# Substitutions in a minibinder against an ester cyclase

The target, an ester cyclase from the Terrabacteria group (possibly one domain of it): MDPTSAARRWADTWSRAWPQRDVEAIAALYADGAVYRSPAFGPPDLGLSGVRRYLNENLPAEENIECWFGQPIVSGDRAAIEWWGSWTEQNQELSFAGVTVLRFDDRGKVVEHRDYDNHVERRQPPYADW

The starting minibinder, 69 residues long: MTYEELQKIADKKGEKLVDEMEKTGERETSIPAEDMTDYMKNGITLALHRHRGKTIFIPEGDKVRIIKR

Predicted complex (target, then binder):
Amino acid sequence: MDPTSAARRWADTWSRAWPQRDVEAIAALYADGAVYRSPAFGPPDLGLSGVRRYLNENLPAEENIECWFGQPIVSGDRAAIEWWGSWTEQNQELSFAGVTVLRFDDRGKVVEHRDYDNHVERRQPPYADW
Amino acid sequence: MTYEELQKIADKKGEKLVDEMEKTGERETSIPAEDMTDYMKNGITLALHRHRGKTIFIPEGDKVRIIKR
Repeated sequence: MDPTSAARRWADTWSRAWPQRDVEAIAALYADGAVYRSPAFGPPDLGLSGVRRYLNENLPAEENIECWFGQPIVSGDRAAIEWWGSWTEQNQELSFAGVTVLRFDDRGKVVEHRDYDNHVERRQPPYADW
Repeated sequence: MTYEELQKIADKKGEKLVDEMEKTGERETSIPAEDMTDYMKNGITLALHRHRGKTIFIPEGDKVRIIKR
């Protein structure tokens, strides 16, 4: 699968699966040896078991998820995809806006995932011309 | 006391606080607002990063809530 198609599939899948908290749909995007970093400064979650662990720890705490994904920026086997997400967690309204940097294998599976983001303590959708 | 000594004390306090969160499985705790110095914010943030967490600080009256994301 070419990297542009892989990046679009990643964004389309996350946009549907994240609000549904569908861990298995998201995990299916990743290679067995994937390296998942969120936050970038922390140690990675490794492999499919690491990806599932990250998702199972975080998604159940997120209530009323809204999300938006931008058009992928692709170069070689790497992509950068902007996203915004808003949810309620621990009775706190939160929004995160960030970019995920990905690298794909020749099957279009994610081998590297790294998040860079900011947050605010309210629901904040993307601005009109995002 | 030097900046380095103050930060080292806060790092140790932050590590202890986060270790307790991990032991209990709680994703949130709080400390008195008067104790939430910049040194404490740094120490807690470093400790949560070691546990794969992002840190959210919410001032709330005489407390600051600390949420592990």

The site on the target includes a proline-rich loop from Ser38 to Asp45 and a helical stretch carrying Glu57 and Asn58. Strands and adjoining loops add polar Glu89, Gln90, Gln92, Asp117, His119 and Glu121, along with hydrophobic Trp87, Leu94 and Phe96.

All structures and effects on binding here are computed predictions, not measurements. Each mutant is built on and compared with the baseline, the best design so far. Substitutions always refer to the binder.

## p.Ile58Val

Ile58, in the binder's second strand, rests against target Gln92 and Glu121. Shortening it to valine is predicted to be neutral, so the baseline stays. Valine keeps only Gln92, suggesting that this position's contact with Glu121 is dispensable.

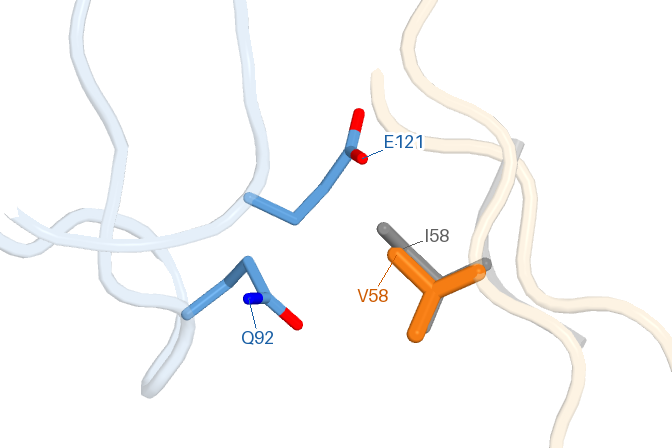
p.Ile58Val near target Gln92 and Glu121, with the old side chain gray, the new one orange and target residues blue. Throughout, dashed lines are the polar contacts of just the one model drawn; the discussion ignores those that don't recur across predictions.

## p.Gly53His

Gly53 sits in a binder loop and grazes target Pro39. Histidine here is predicted to strengthen binding greatly, and this mutant becomes the baseline.

The new ring only brushes target Pro39 and Glu57. Elsewhere, binder Arg27 and Arg52 gain packing against target Ala61 and Asp45, respectively, while binder Arg69 loses its hydrogen bond to target Asn58. Replacing flexible glycine may steady the loop and its neighbors.

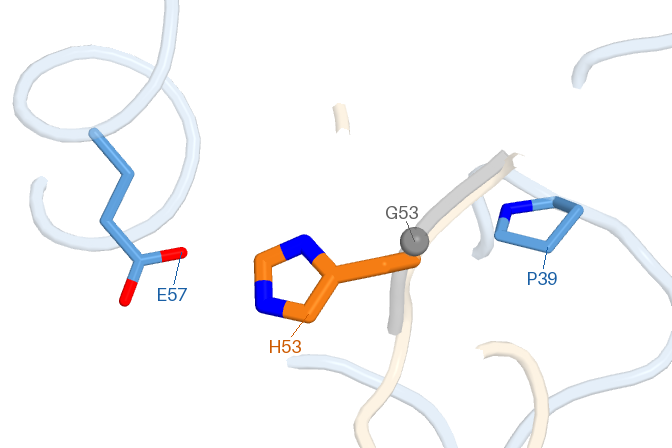
p.Gly53His with target Pro39 and Glu57.

## p.Arg65Leu

From the binder's third strand, Arg65 hydrogen-bonds to the backbone of target Gln90. Leucine is expected to hurt and is not kept. Its side chain skims Gln90 but cannot donate a hydrogen bond, a likely cause. Binder Arg69 also loses its salt bridge to target Glu89.

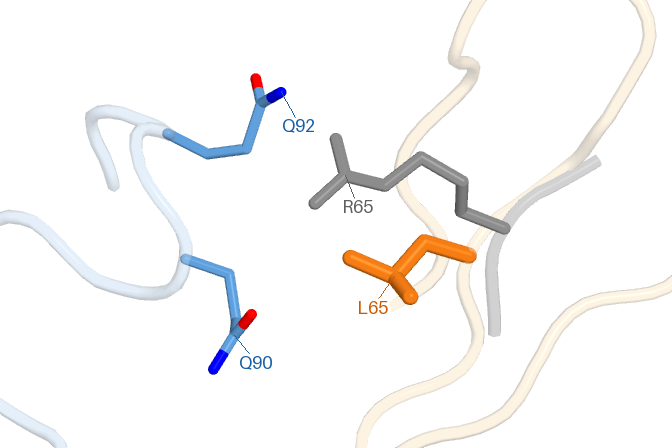
p.Arg65Leu beside target Gln90 and Gln92.

## p.Arg69Thr

The binder's terminal Arg69 forms salt bridges with target Glu62 and Glu89 and lies against Trp87 and Phe96. Threonine is predicted to be beneficial and joins the baseline.

Thr69 simply hydrogen-bonds to target Glu89. Binder Arg27 and Glu28 now meet target Gln90, although binder Arg52 and Lys54 give up some contacts. A smaller residue may let this edge of the binder settle more comfortably.

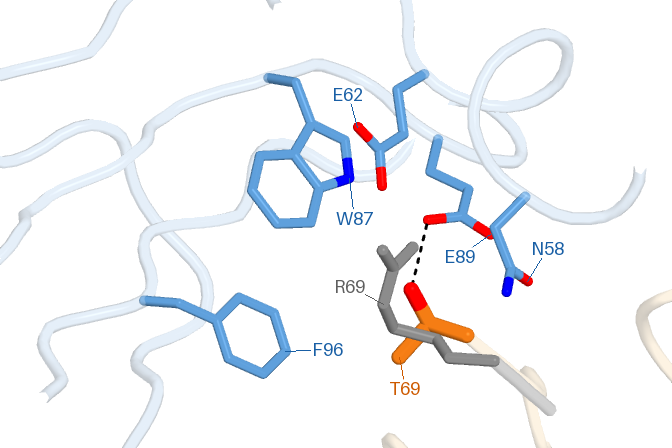
p.Arg69Thr among target Asn58, Glu62, Trp87, Glu89 and Phe96.

## p.Arg52Tyr

Binder loop residue Arg52 lies against target Pro43, hydrogen-bonds to the Pro44 backbone and pairs with Asp45, despite the target's like-charged Arg53 nearby. Tyrosine is predicted to be strongly deleterious and is dropped. The mutant cannot be placed reliably on the target, perhaps because a rigid, neutral ring lacks arginine's flexible reach and charge.

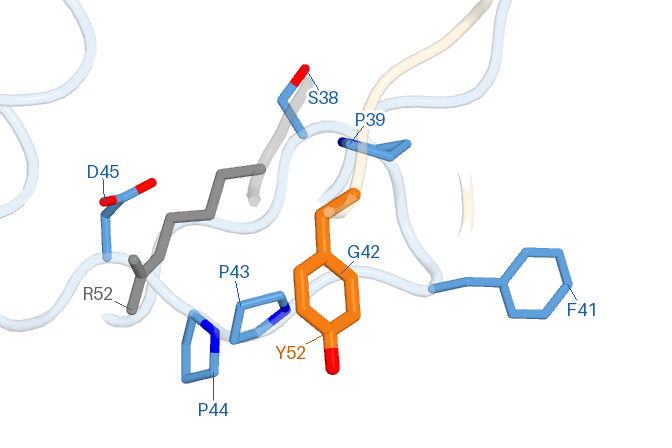
p.Arg52Tyr laid onto the baseline pose, by target Pro43, Pro44 and Asp45.

## p.Arg27Thr, p.His49Asn and p.Thr69Arg

Arg27, in a binder loop, hydrogen-bonds to target Asn58 and the Glu57 backbone, forms a salt bridge with Glu89, and touches Ala61 and Gln90. His49, in the binder's second helix, covers target Pro39 and Phe41, while binder Thr69 bonds to target Glu89. Together, the substitutions are expected to hurt badly, and none is retained.

Thr27 offers only a hydrogen bond to target Gln90, and Asn49 loses target Phe41. Arg69 regains its old partners, including target Asn58. Losing the Arg27 network is a plausible cause, but the effects are entangled.

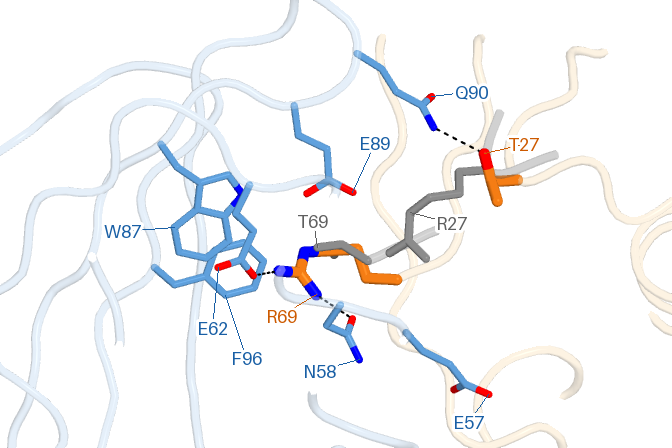
p.Thr69Arg and p.Arg27Thr with target residues including Glu57, Asn58, Glu89 and Gln90.

## p.His49Ile

Here binder His49, which contacts target Pro39 and Phe41, changes alone. Isoleucine is predicted to leave binding about the same, so histidine stays. It retains only Phe41, and that hydrophobic contact may be enough.

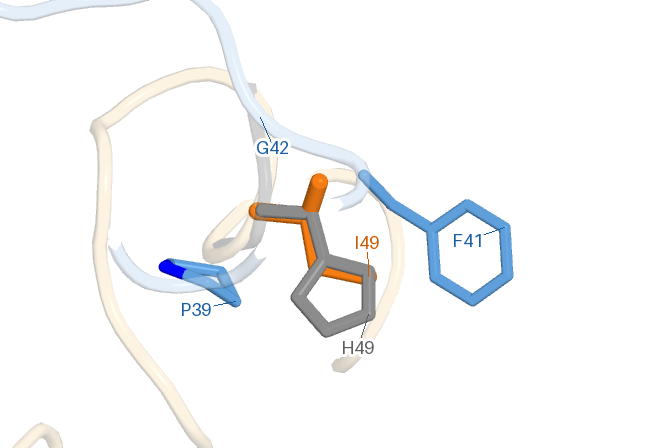
p.His49Ile next to target Pro39, Phe41 and Gly42.

## p.Glu28Lys, p.Arg52His and p.Phe57Met

Glu28, in the binder's first strand, hydrogen-bonds to target Gln90. Binder Arg52 holds the target's Pro43–Asp45 stretch, and Phe57, in the binder's second strand, grazes target Glu121. This combination is predicted to weaken binding and is set aside.

Lys28 touches Gln90 without the hydrogen bond, and Met57 still grazes Glu121. His52 hydrogen-bonds to Asp45 and the Pro43 backbone but makes no salt bridge. That loss may contribute, though no substitution is isolated.

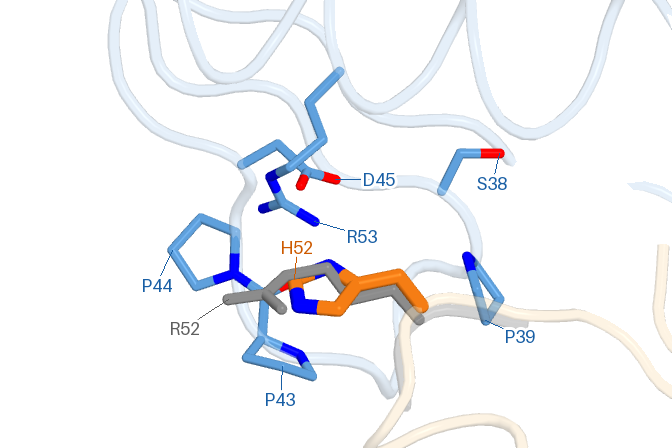
p.Arg52His near target Pro43, Pro44, Asp45 and Arg53.

## p.Phe57Ser

Binder Phe57 makes only glancing contact with target Glu121. Serine is predicted to weaken binding sharply, so phenylalanine remains. No dependable bound arrangement emerges. Target contacts do not explain this; the ring may instead support the binder's own fold.

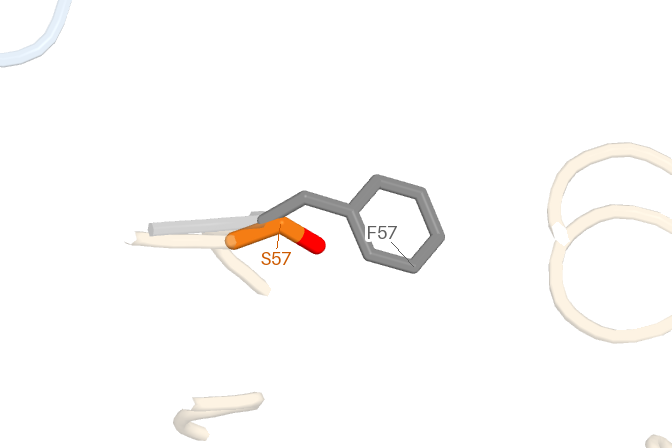
p.Phe57Ser laid onto the baseline pose, with no target residue close enough to draw.

## p.Arg50Tyr

Arg50, in the binder's second helix, just reaches target Pro43. The predicted effect of tyrosine is neutral, leaving the baseline unchanged. Its contact is equally faint, as suits a peripheral position, although binder Arg52 gains packing against target Pro44.

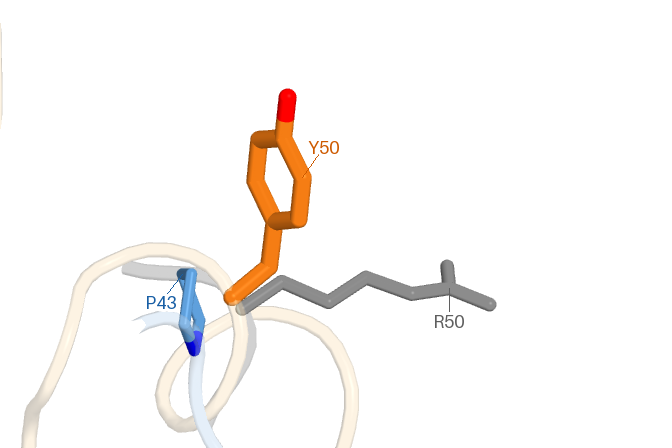
p.Arg50Tyr beside target Pro43.

## p.Arg52Val, p.Lys68Gln and p.Thr69Lys

Binder Arg52 pairs with target Asp45. In the binder's third strand, Lys68 brushes target Glu57 and Glu89, and Thr69 bonds to the latter. Changing all three is predicted to be highly deleterious, and the baseline holds. The binder's placement becomes uncertain, possibly reflecting both the missing arginine and a long side chain returning to position 69.

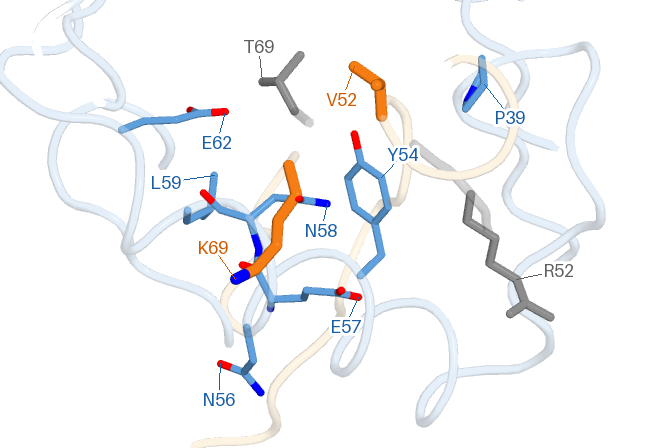
p.Arg52Val and p.Thr69Lys laid onto the baseline pose, with target Pro39, Glu57, Asn58 and Glu62.

## p.Arg27Val, p.Glu28Arg and p.Arg52Val

Binder Arg27 and Arg52 form salt bridges to target Glu89 and Asp45, respectively, while binder Glu28 bonds to target Gln90. This mutant is expected to hurt binding severely and goes no further. It has no trustworthy docked structure. Valine cannot reproduce either arginine's polar contacts, which probably contributes.

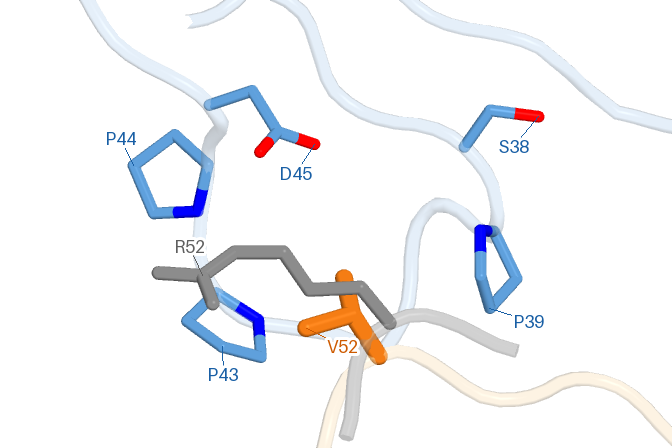
p.Arg52Val laid onto the baseline pose, near target Pro43, Pro44 and Asp45.

## p.Arg65Glu

Binder Arg65 donates a hydrogen bond to the target's Gln90 backbone. Reversing its charge is predicted to weaken binding greatly, so arginine stays. Glu65 finds no lasting target contact. Like leucine, it cannot supply the bond, and its negative charge may be a further liability near an acidic surface.

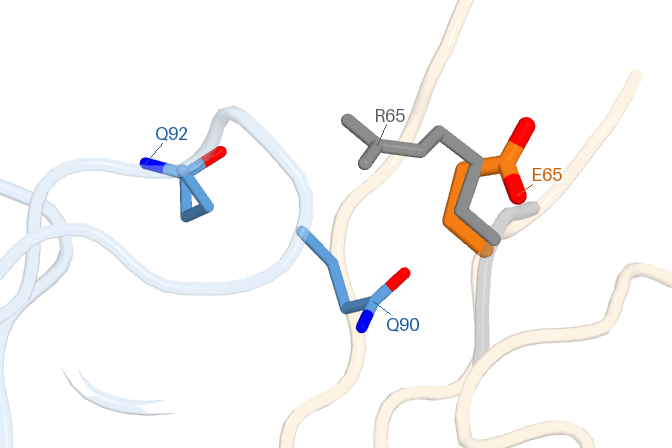
p.Arg65Glu with target Gln90 and Gln92.

## p.His53Tyr

In the current baseline, binder His53 leans on target Glu57 and hydrogen-bonds to it. Tyrosine is predicted to be neutral and is not adopted. It preserves both interactions, suggesting that either polar ring can serve.

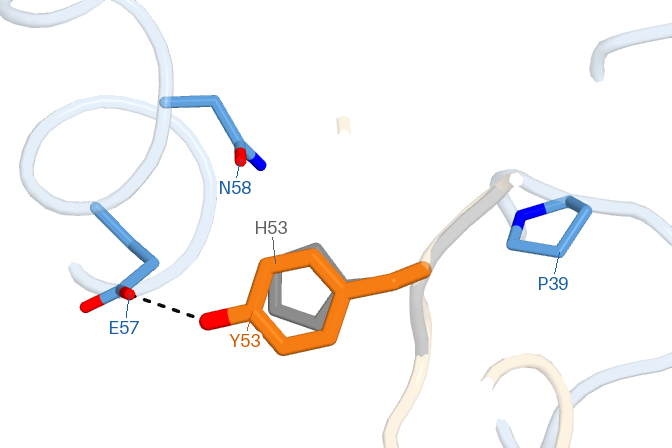
p.His53Tyr near target Pro39, Glu57 and Asn58.

## p.Glu28Asp, p.Arg52Pro and p.Ile67Leu

Binder Glu28 bonds to target Gln90, and binder Arg52 engages the target's proline-rich loop. Ile67, in the binder's third strand, sits against target Gln90 and Gln92. A strongly deleterious effect is predicted, and the set is discarded. No convincing complex forms in the model. Proline removes the salt bridge and may distort the binder loop, though the other substitutions could matter too.

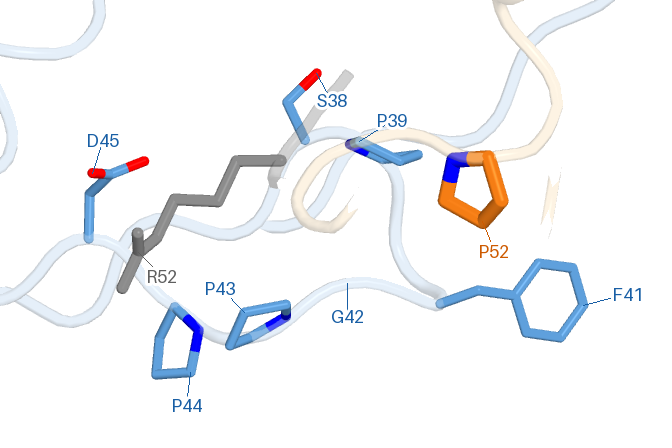
p.Arg52Pro laid onto the baseline pose, by target Pro39, Phe41, Pro43 and Asp45.

## p.Arg27Gln, p.Phe57Asn and p.Arg65Tyr

Binder Arg27 links the target's helix to its Glu89, binder Phe57 skims target Glu121, and binder Arg65 bonds to target Gln90. These substitutions are expected to hurt greatly and are not carried forward. The binding mode is unresolved; lost polar contacts and a less stable fold could both be involved.

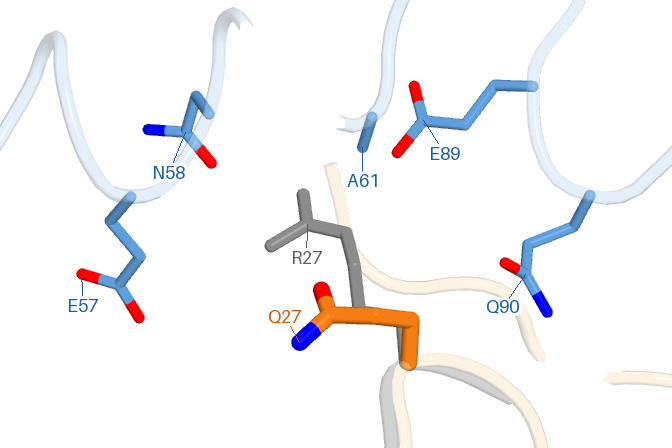
p.Arg27Gln laid onto the baseline pose, among target Glu57, Asn58, Ala61, Glu89 and Gln90.

## p.Ile56Val

Ile56, in the binder's second strand, nestles against target Leu94, Phe96, His119 and Glu121. Valine is expected to make little difference, and isoleucine stays. Only the Phe96 contact disappears, so the remaining packing seems sufficient.

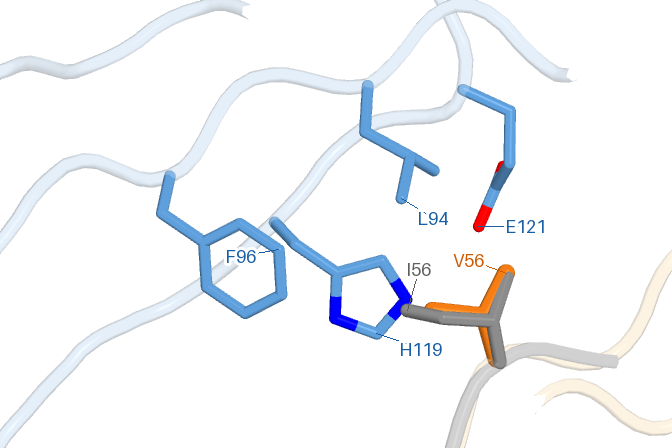
p.Ile56Val with target Leu94, Phe96, His119 and Glu121.

## p.Tyr39Leu, p.Arg50Gln and p.Thr55Pro

In the binder's second helix, Tyr39 has no consistent target contact and Arg50 grazes target Pro43. Thr55, in the binder's second strand, brushes target His119. The trio is predicted to strengthen binding, and all three enter the baseline.

Leu39 still lacks a target partner, Gln50 lightly touches target Phe41 and Pro43, and Pro55 still brushes His119. These contacts do not explain the gain. An effect on the binder's shape or rigidity is possible, but no single substitution can be credited.

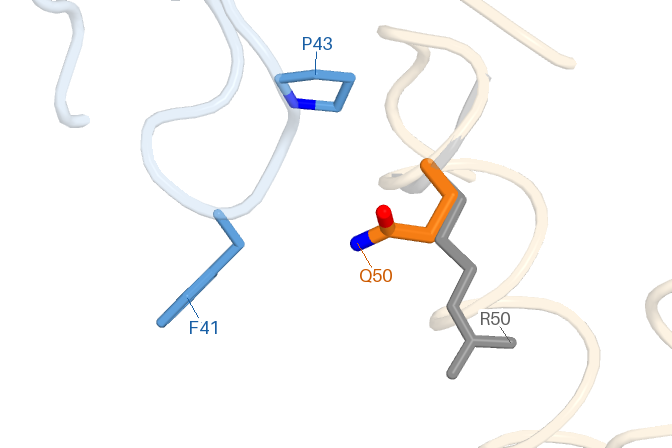
p.Arg50Gln beside target Phe41 and Pro43.

## p.Arg27Ala

Binder Arg27 contacts target Glu57, Asn58, Ala61, Glu89 and Gln90. Trimming it to alanine is predicted to be deleterious, so the baseline stands. Ala27 touches only Gln90, and binder Glu28 loses its packing there. The missing hydrogen bonds and salt bridge are the likely cost.

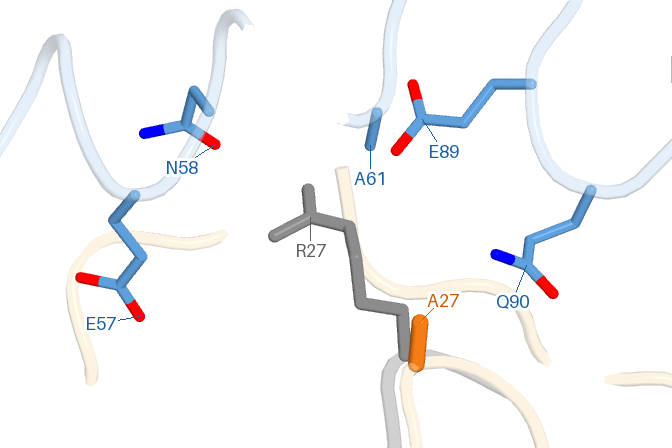
p.Arg27Ala among target Glu57, Asn58, Ala61, Glu89 and Gln90.

## What this target wants from a binder

The best design overall carries p.Tyr39Leu, p.Arg50Gln, p.Gly53His, p.Thr55Pro and p.Arg69Thr, and is predicted to bind far better than the start.

Its sequence: MTYEELQKIADKKGEKLVDEMEKTGERETSIPAEDMTDLMKNGITLALHQHRHKPIFIPEGDKVRIIKT

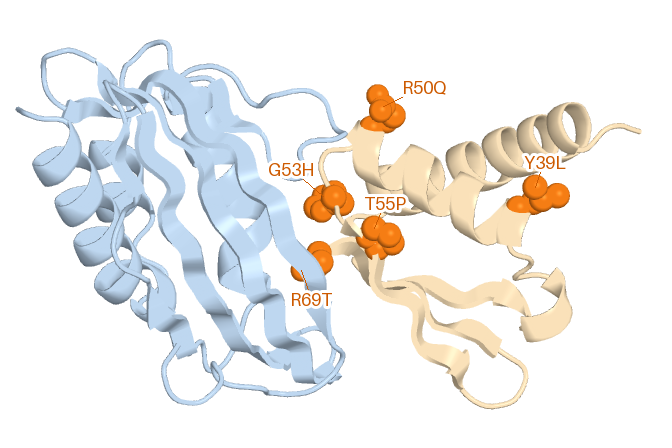
The whole final complex, with the target pale blue, the binder pale orange and side chains that differ from the start as orange spheres.

The predictions favor long, positively charged hydrogen-bond donors at the binder's anchors: Arg27 for target Glu57, Asn58 and Glu89, Arg52 for target Pro43 through Asp45, and Arg65 for the target's Gln90 backbone. Binder Lys54 also pairs with target Asp117, though it is never varied.

Around these, the binder fares best with a polar ring at position 53, facing target Glu57, and a compact threonine at 69, facing target Glu89. Isoleucine or valine suits position 56, over target Leu94 and His119, and position 58, beside target Gln92. Histidine or isoleucine at 49 covers target Phe41. Binder Leu39, Gln50 and Pro55 are favored as a group.

The predictions argue against replacing the anchoring arginines, especially with glutamate at 65 or tyrosine at 52, and against glycine at 53. Contacts alone can also mislead: the well-connected binder Arg69 is better replaced by threonine, whereas binder Phe57 hardly meets the target yet does not tolerate serine.